# Shaping a minibinder against a Bacillales tail assembly chaperone

The site on this tail assembly chaperone from Bacillales posed a problem of mixed chemistry. Helices bearing leucine, isoleucine and methionine lay among acidic side chains and lysines, so a binder had to cover hydrophobic surface while accommodating charges of both signs. All structures and effects described here were predicted by a model, and none was tested experimentally.

Target sequence: MAILNIKDTEHKAKCAFKFDKWADEKYNDEDKKGNKAGGFMNIYNNLLEFETKYLVAFWDCALAYLGKGKPSLSEIEDAIEERIEEDGDTEKLIKEAFNELTDSGFFKMKAKKYWKNLEILKDTGKDDEEKAENLKMYNMIQESRNAMKE

Starting binder sequence: DFSLRDLRDFLDELDDDDDEDIDIDDLFALYLIFRLFYTLHSGGKTSPRSTAKRIVRIYRALRRRRR

Computed backbone of the complex, before any changes:
Amino acid sequence: MAILNIKDTEHKAKCAFKFDKWADEKYNDEDKKGNKAGGFMNIYNNLLEFETKYLVAFWDCALAYLGKGKPSLSEIEDAIEERIEEDGDTEKLIKEAFNELTDSGFFKMKAKKYWKNLEILKDTGKDDEEKAENLKMYNMIQESRNAMKE
Amino acid sequence: DFSLRDLRDFLDELDDDDDEDIDIDDLFALYLIFRLFYTLHSGGKTSPRSTAKRIVRIYRALRRRRR
């Protein structure tokens, strides 16, 4: 369970409908027709790559369920900054956020689909050299995934 | 730099199959693969365009698997 203290109050992350909606509105990939989608995947991918900006995005979305009681973006940023100073780096916070999404009942199947799609790397390529490179890439991606559990 | 939007535009330009809408989950998976290829092979003088061509083959394989 991911928890962030903001102004001396514990706030629990909730990764469900409000997260999904807020992510698609603020952290989306807008298509040619103006459809706003991909917010979850955008945050998920960037957490895997340790992008600190998307740690802020995670908590912005994860606290959307609070409605009027939701801390401001500035308050969230300050709290994250304070935790980073206490922890010494971003590693713990990033792993907590990533695992909260991966293990969320709401997002678990979408995360599983994402990892299943990446399996295409194991047997795609125009020749043996490209196939071997794709397989190495797949193994590196899986190592990054597994490292998030440590 | 080559962004997620650049990748979407590239794939849209390249292919006009029956299903013109790219699945957003596929797009993000392809973007991760693209970034890792580009990062890992940048010392080997791999261009974003050359990396994108590899991504096209993977994209088509994903589409065939989904039907």

The binder had 67 residues and three helices, the second of which faced most of the hydrophobic surface. Each mutant was made from, and compared with, the best design so far, called the template. All changes are in the binder.

## 1. R35Y and L40G

Changing R35Y and L40G in helix 2 left predicted affinity about the same. R35 had formed a salt bridge with target E49, and L40 had rested on target M140. The mutant could not be placed reliably, so its apparent tolerance of these changes was doubtful. The template was kept.

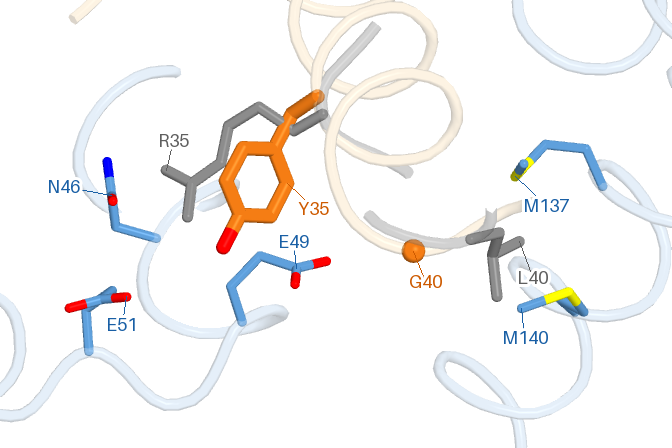
R35Y and L40G near target E49 and M140, with old side chains gray, new ones orange and target residues blue. Here and below, any dashes link polar atoms that lie close in one sampled model; only those that persist from model to model count as bonds in the text.

## 2. D12R and R66N

Together, D12R and R66N were predicted to boost binding. In helix 1, D12 had paired with target K32, whereas R12 found no stable partner. In helix 3, R66 had sat near target K113, while neutral N66 grazed target N117. Relief of that repulsion may have helped. This mutant became the template.

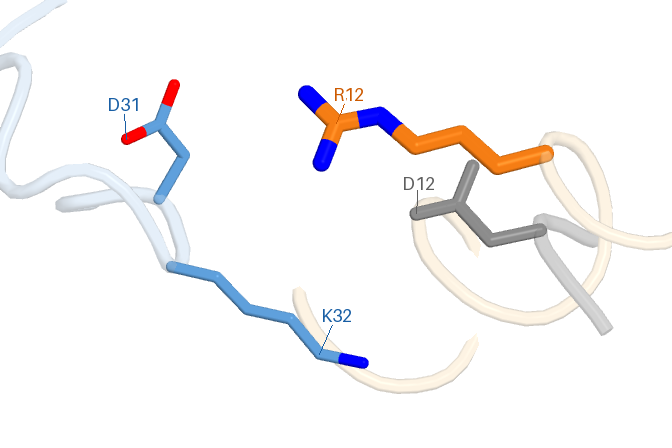
D12R beside target D31 and K32.

## 3. I33F, R65W and N66Q

The mutant carrying I33F, R65W and N66Q was expected to be a weaker binder. I33 had packed against target L118 and L121, R65 had hydrogen-bonded to the backbone of target K116, and N66 had brushed target N117. Bulky rings may have fitted poorly, but no trustworthy pose showed this. The changes were dropped.

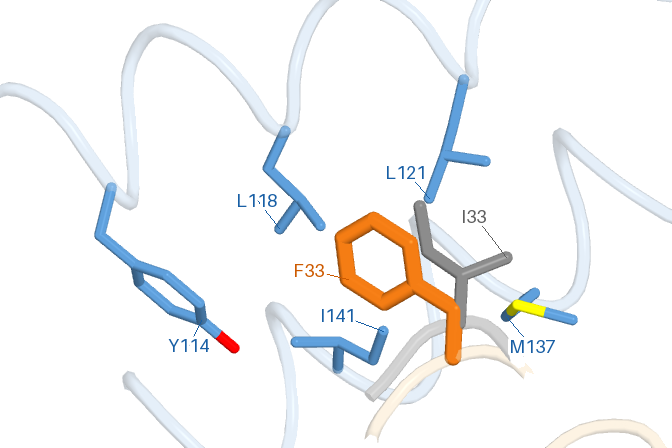
I33F among target L118, L121 and M137.

## 4. L32A and R57W

Predicted affinity fell sharply with L32A and R57W. L32 had nestled against target E49, Y114 and L118, and R57, in helix 3, had paired with target E130. Alanine offers less packing surface and tryptophan has no charge, so either could have mattered, although the mutant's pose was uncertain. The template stayed.

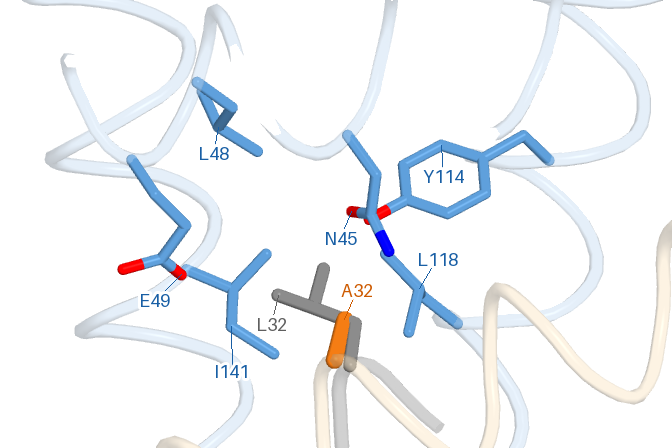
L32A near target E49, Y114 and L118.

## 5. L4P, D16G and D25T

L4P, D16G and D25T were predicted to boost binding greatly. P4 lay against target D29, as leucine had, and loop position 16 still had no lasting contact. In helix 2, D25 had only skimmed target M41 and K110, whereas T25 packed against target K113 and Y114. Threonine's methyl group plausibly suited those side chains, though its share was not isolated. All three changes were carried forward.

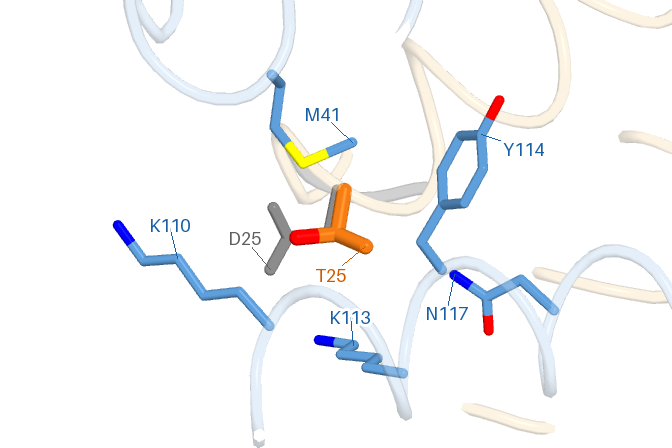
D25T near target M41, K110, K113 and Y114.

## 6. Y31W and L32F

The helix 2 changes Y31W and L32F were predicted to be tolerated, without gain. Either ring at position 31 just reached target N45. F32 covered target L48, E49, L118 and I141, as leucine had, suggesting room for more than one large hydrophobic side chain. The template was retained.

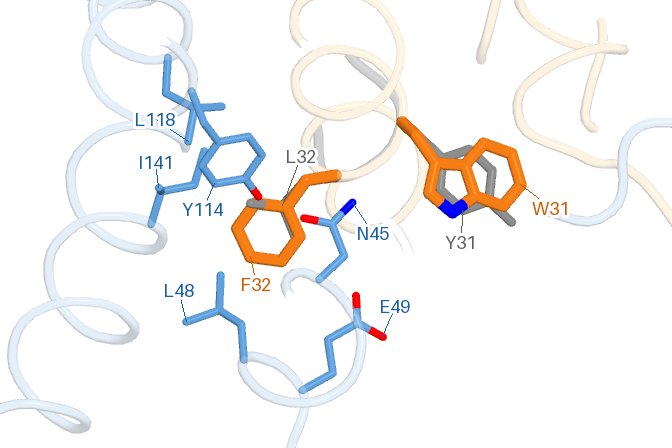
Y31W and L32F near target N45, L48, L118 and I141.

## 7. S3G, L40F and H41N

With S3G, L40F and H41N, predicted affinity fell. G3 lost a faint touch on target D29. F40 kept target M140 but lost target M137, and the shorter N41 gave up histidine's hydrogen bond to target E133. These helix 2 losses may have outweighed a new salt bridge between binder D9 and target K32. The mutant was set aside.

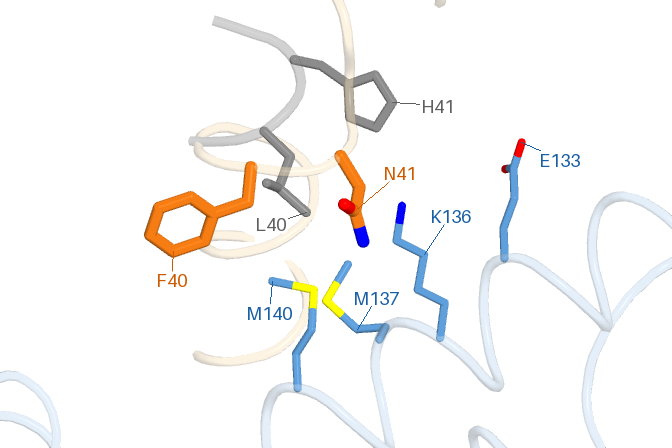
L40F and H41N near target E133, M137 and M140.

## 8. R54H and R57D

R54H and R57D, both in helix 3, were predicted to diminish binding. R54 had paired with target E133 and hydrogen-bonded to target N134, whereas H54 scarcely reached target E130. D57 replaced a salt bridge to that same glutamate with a like-charge encounter. This acidic patch appeared to prefer long, positive partners. Neither change was kept.

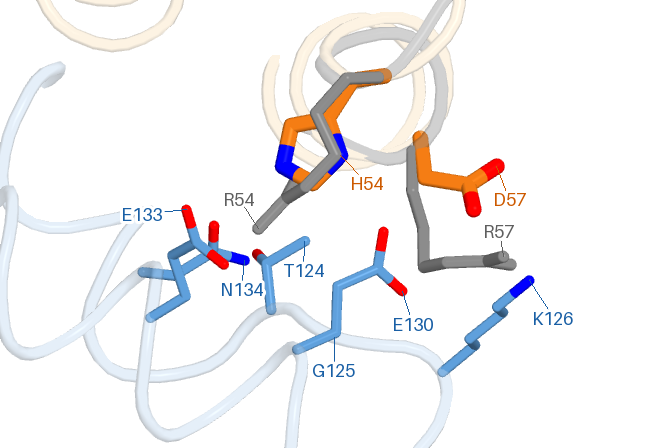
R54H and R57D near target E130, E133 and N134.

## 9. R5A and T39R

Combining R5A and T39R was predicted to be advantageous. In helix 1, A5 gave up arginine's contacts with target E30 and K32, but kept a backbone hydrogen bond to target D29 and settled against target D29 and D31. R39 reached target E49 to form a salt bridge that threonine could not, and binder R8 paired with target D31. Better charge pairing was a plausible cause. This became the template.

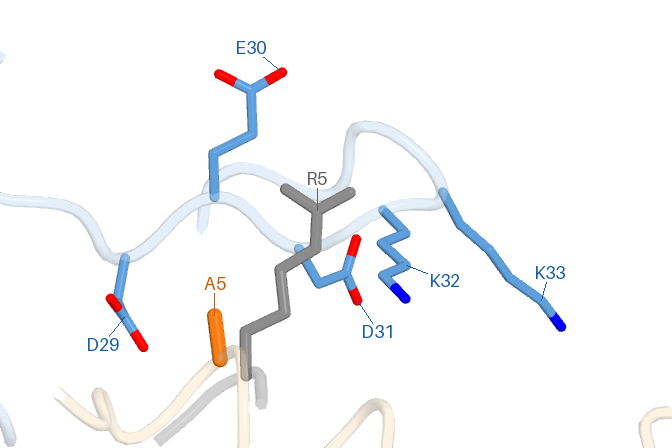
R5A beside target D29, E30, D31 and K32.

## 10. R12A, D17E and L62Y

The mutant with R12A, D17E and L62Y was expected to be a much weaker binder. R12 had by now paired with target D31, and alanine lost that contact. Loop position 17 had no regular partner in either form. Y62 preserved packing on target N117 and I120 and added a hydrogen bond to the former. The lost salt bridge was thus a likelier culprit, though unproven. The template stood.

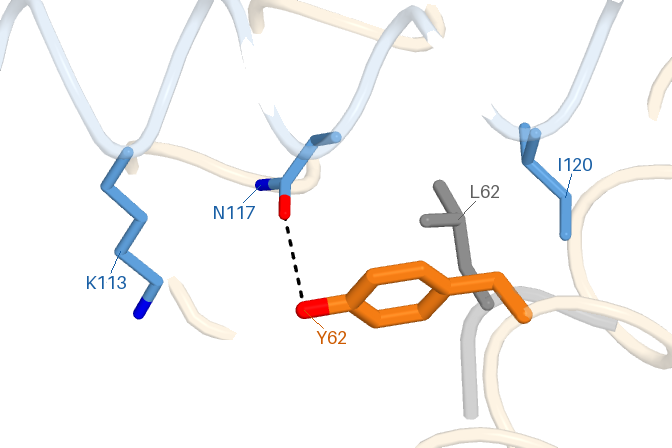
L62Y near target N117 and I120.

## 11. R8Q and D26L

R8Q and D26L were predicted to be severely damaging. Q8 traded a salt bridge to target D31 for a hydrogen bond to target N35. L26 could not reproduce aspartate's hydrogen bond to target N117, and the binder shifted on the target. Losing the charge pair may have unsettled helix 1. Both changes were discarded.

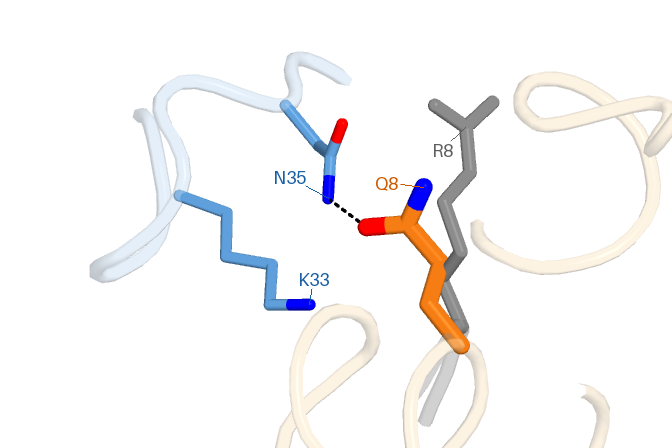
R8Q near target K33 and N35, with the old binder laid onto the new pose.

## 12. Y38M and A61P

Predicted affinity rose with Y38M and A61P. Neither residue at position 38 engaged the target consistently. P61 kept alanine's contact with target I120 and added target T124. Its ring may have supplied useful packing, but proline usually strains a helix and binder A5 lost contacts, so the gain was not fully explained. The mutant became the template.

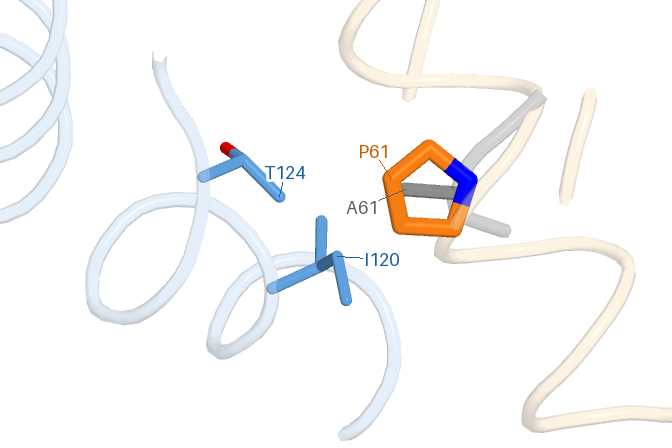
A61P beside target I120 and T124.

## 13. L11I and F37I

L11I and F37I made little difference to predicted affinity. Position 11 remained without a stable target partner. In helix 2, I37 held on to target M137 but lost phenylalanine's contact with target E133, suggesting that a smaller hydrophobic side chain sufficed. The template was unchanged.

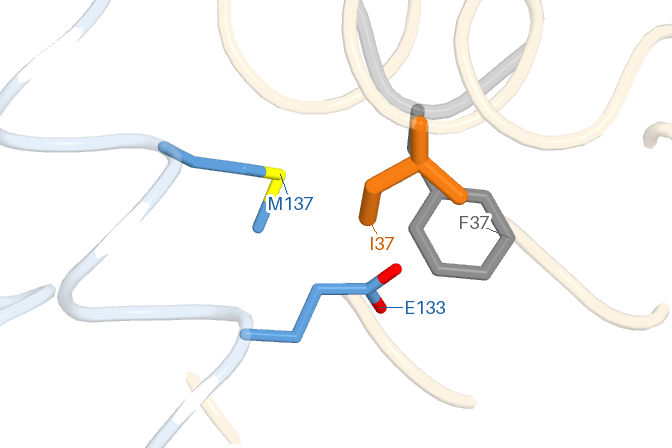
F37I near target E133 and M137.

## 14. I24D and D26E

With I24D and D26E, the design was expected to be a stronger binder. I24 had leaned on target G38, whereas D24 hydrogen-bonded to its backbone, which a polar side chain may have suited better. E26 lost the hydrogen bond to target N117, so that bond was apparently dispensable. Both changes entered the template.

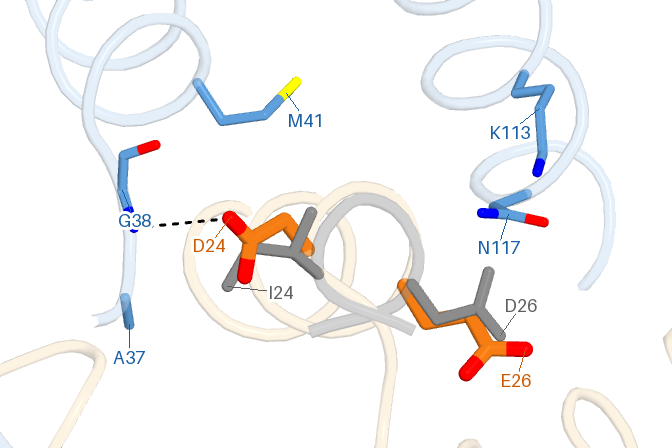
I24D and D26E near target G38 and N117.

## 15. G44K and R67Q

G44K and R67Q were predicted to be neutral for binding. Both positions lay outside the helices and had no persistent target contact before or after, consistent with the outcome. The template was kept.

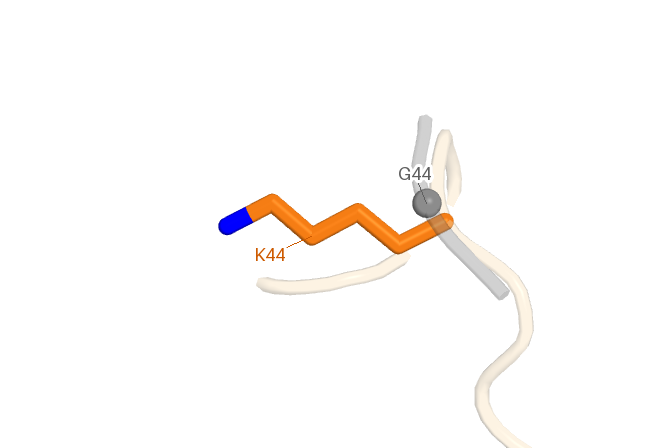
G44K, with no target residue close enough to be drawn.

## 16. I33M and R54H

Predicted affinity fell with I33M and R54H. M33 still met target L118 and L121 but lost target M137. H54 hydrogen-bonded to target E130 and N134, yet lacked arginine's salt bridges to target E130 and E133. Looser packing or lost charge could have been responsible, and neither change was retained.

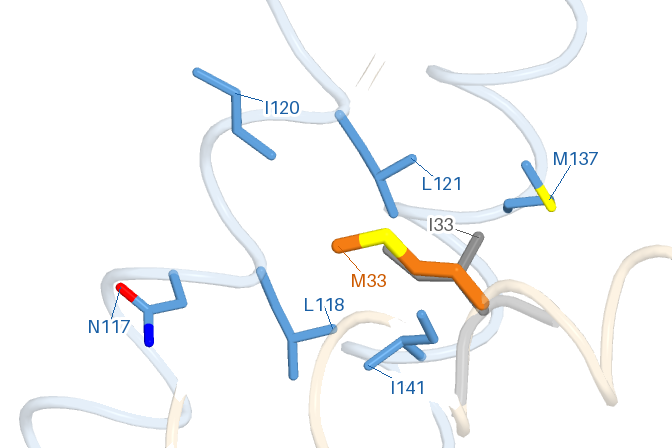
I33M near target L118, L121 and M137.

## What the predictions favored

Mutant 14 was the best design overall. It had a confidently modelled interface and was expected to be a far stronger binder than the start.

Final binder sequence: DFSPADLRDFLRELDGDDDEDIDDTELFALYLIFRLFMRLHSGGKTSPRSTAKRIVRIYRPLRRRNR

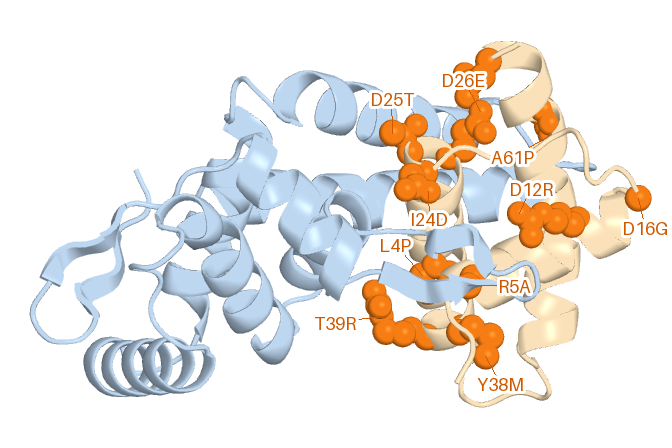
The final complex, with the target pale blue, the binder pale orange and side chains that differ from the start as orange spheres.

Because changes came in groups, preferences at single positions remained inferences. The predictions favored a hydrophobic face on helix 2, with binder F28 against target M41, and binder L32, I33, L36, F37 and L40 across target L48, L118, L121, M137, M140 and I141. Position 32 accepted leucine or phenylalanine, while position 33 did best as isoleucine. Binder P61 and L62 covered target I120.

Around that core, the predictions favored arginines facing acids: binder R8 and R12 at target D31, R35 and R39 at target E49, and R54 and R57 at target E130 and E133. Smaller polar residues suited the edges, with binder D24 at the target G38 backbone, T25 at target Y114 and N117, and H41 at target E133. The results argued against shrinking position 32, giving up the arginines at 8, 12, 54 or 57, and placing like charges together, as with binder D57 beside target E130 or binder R66 beside target K113.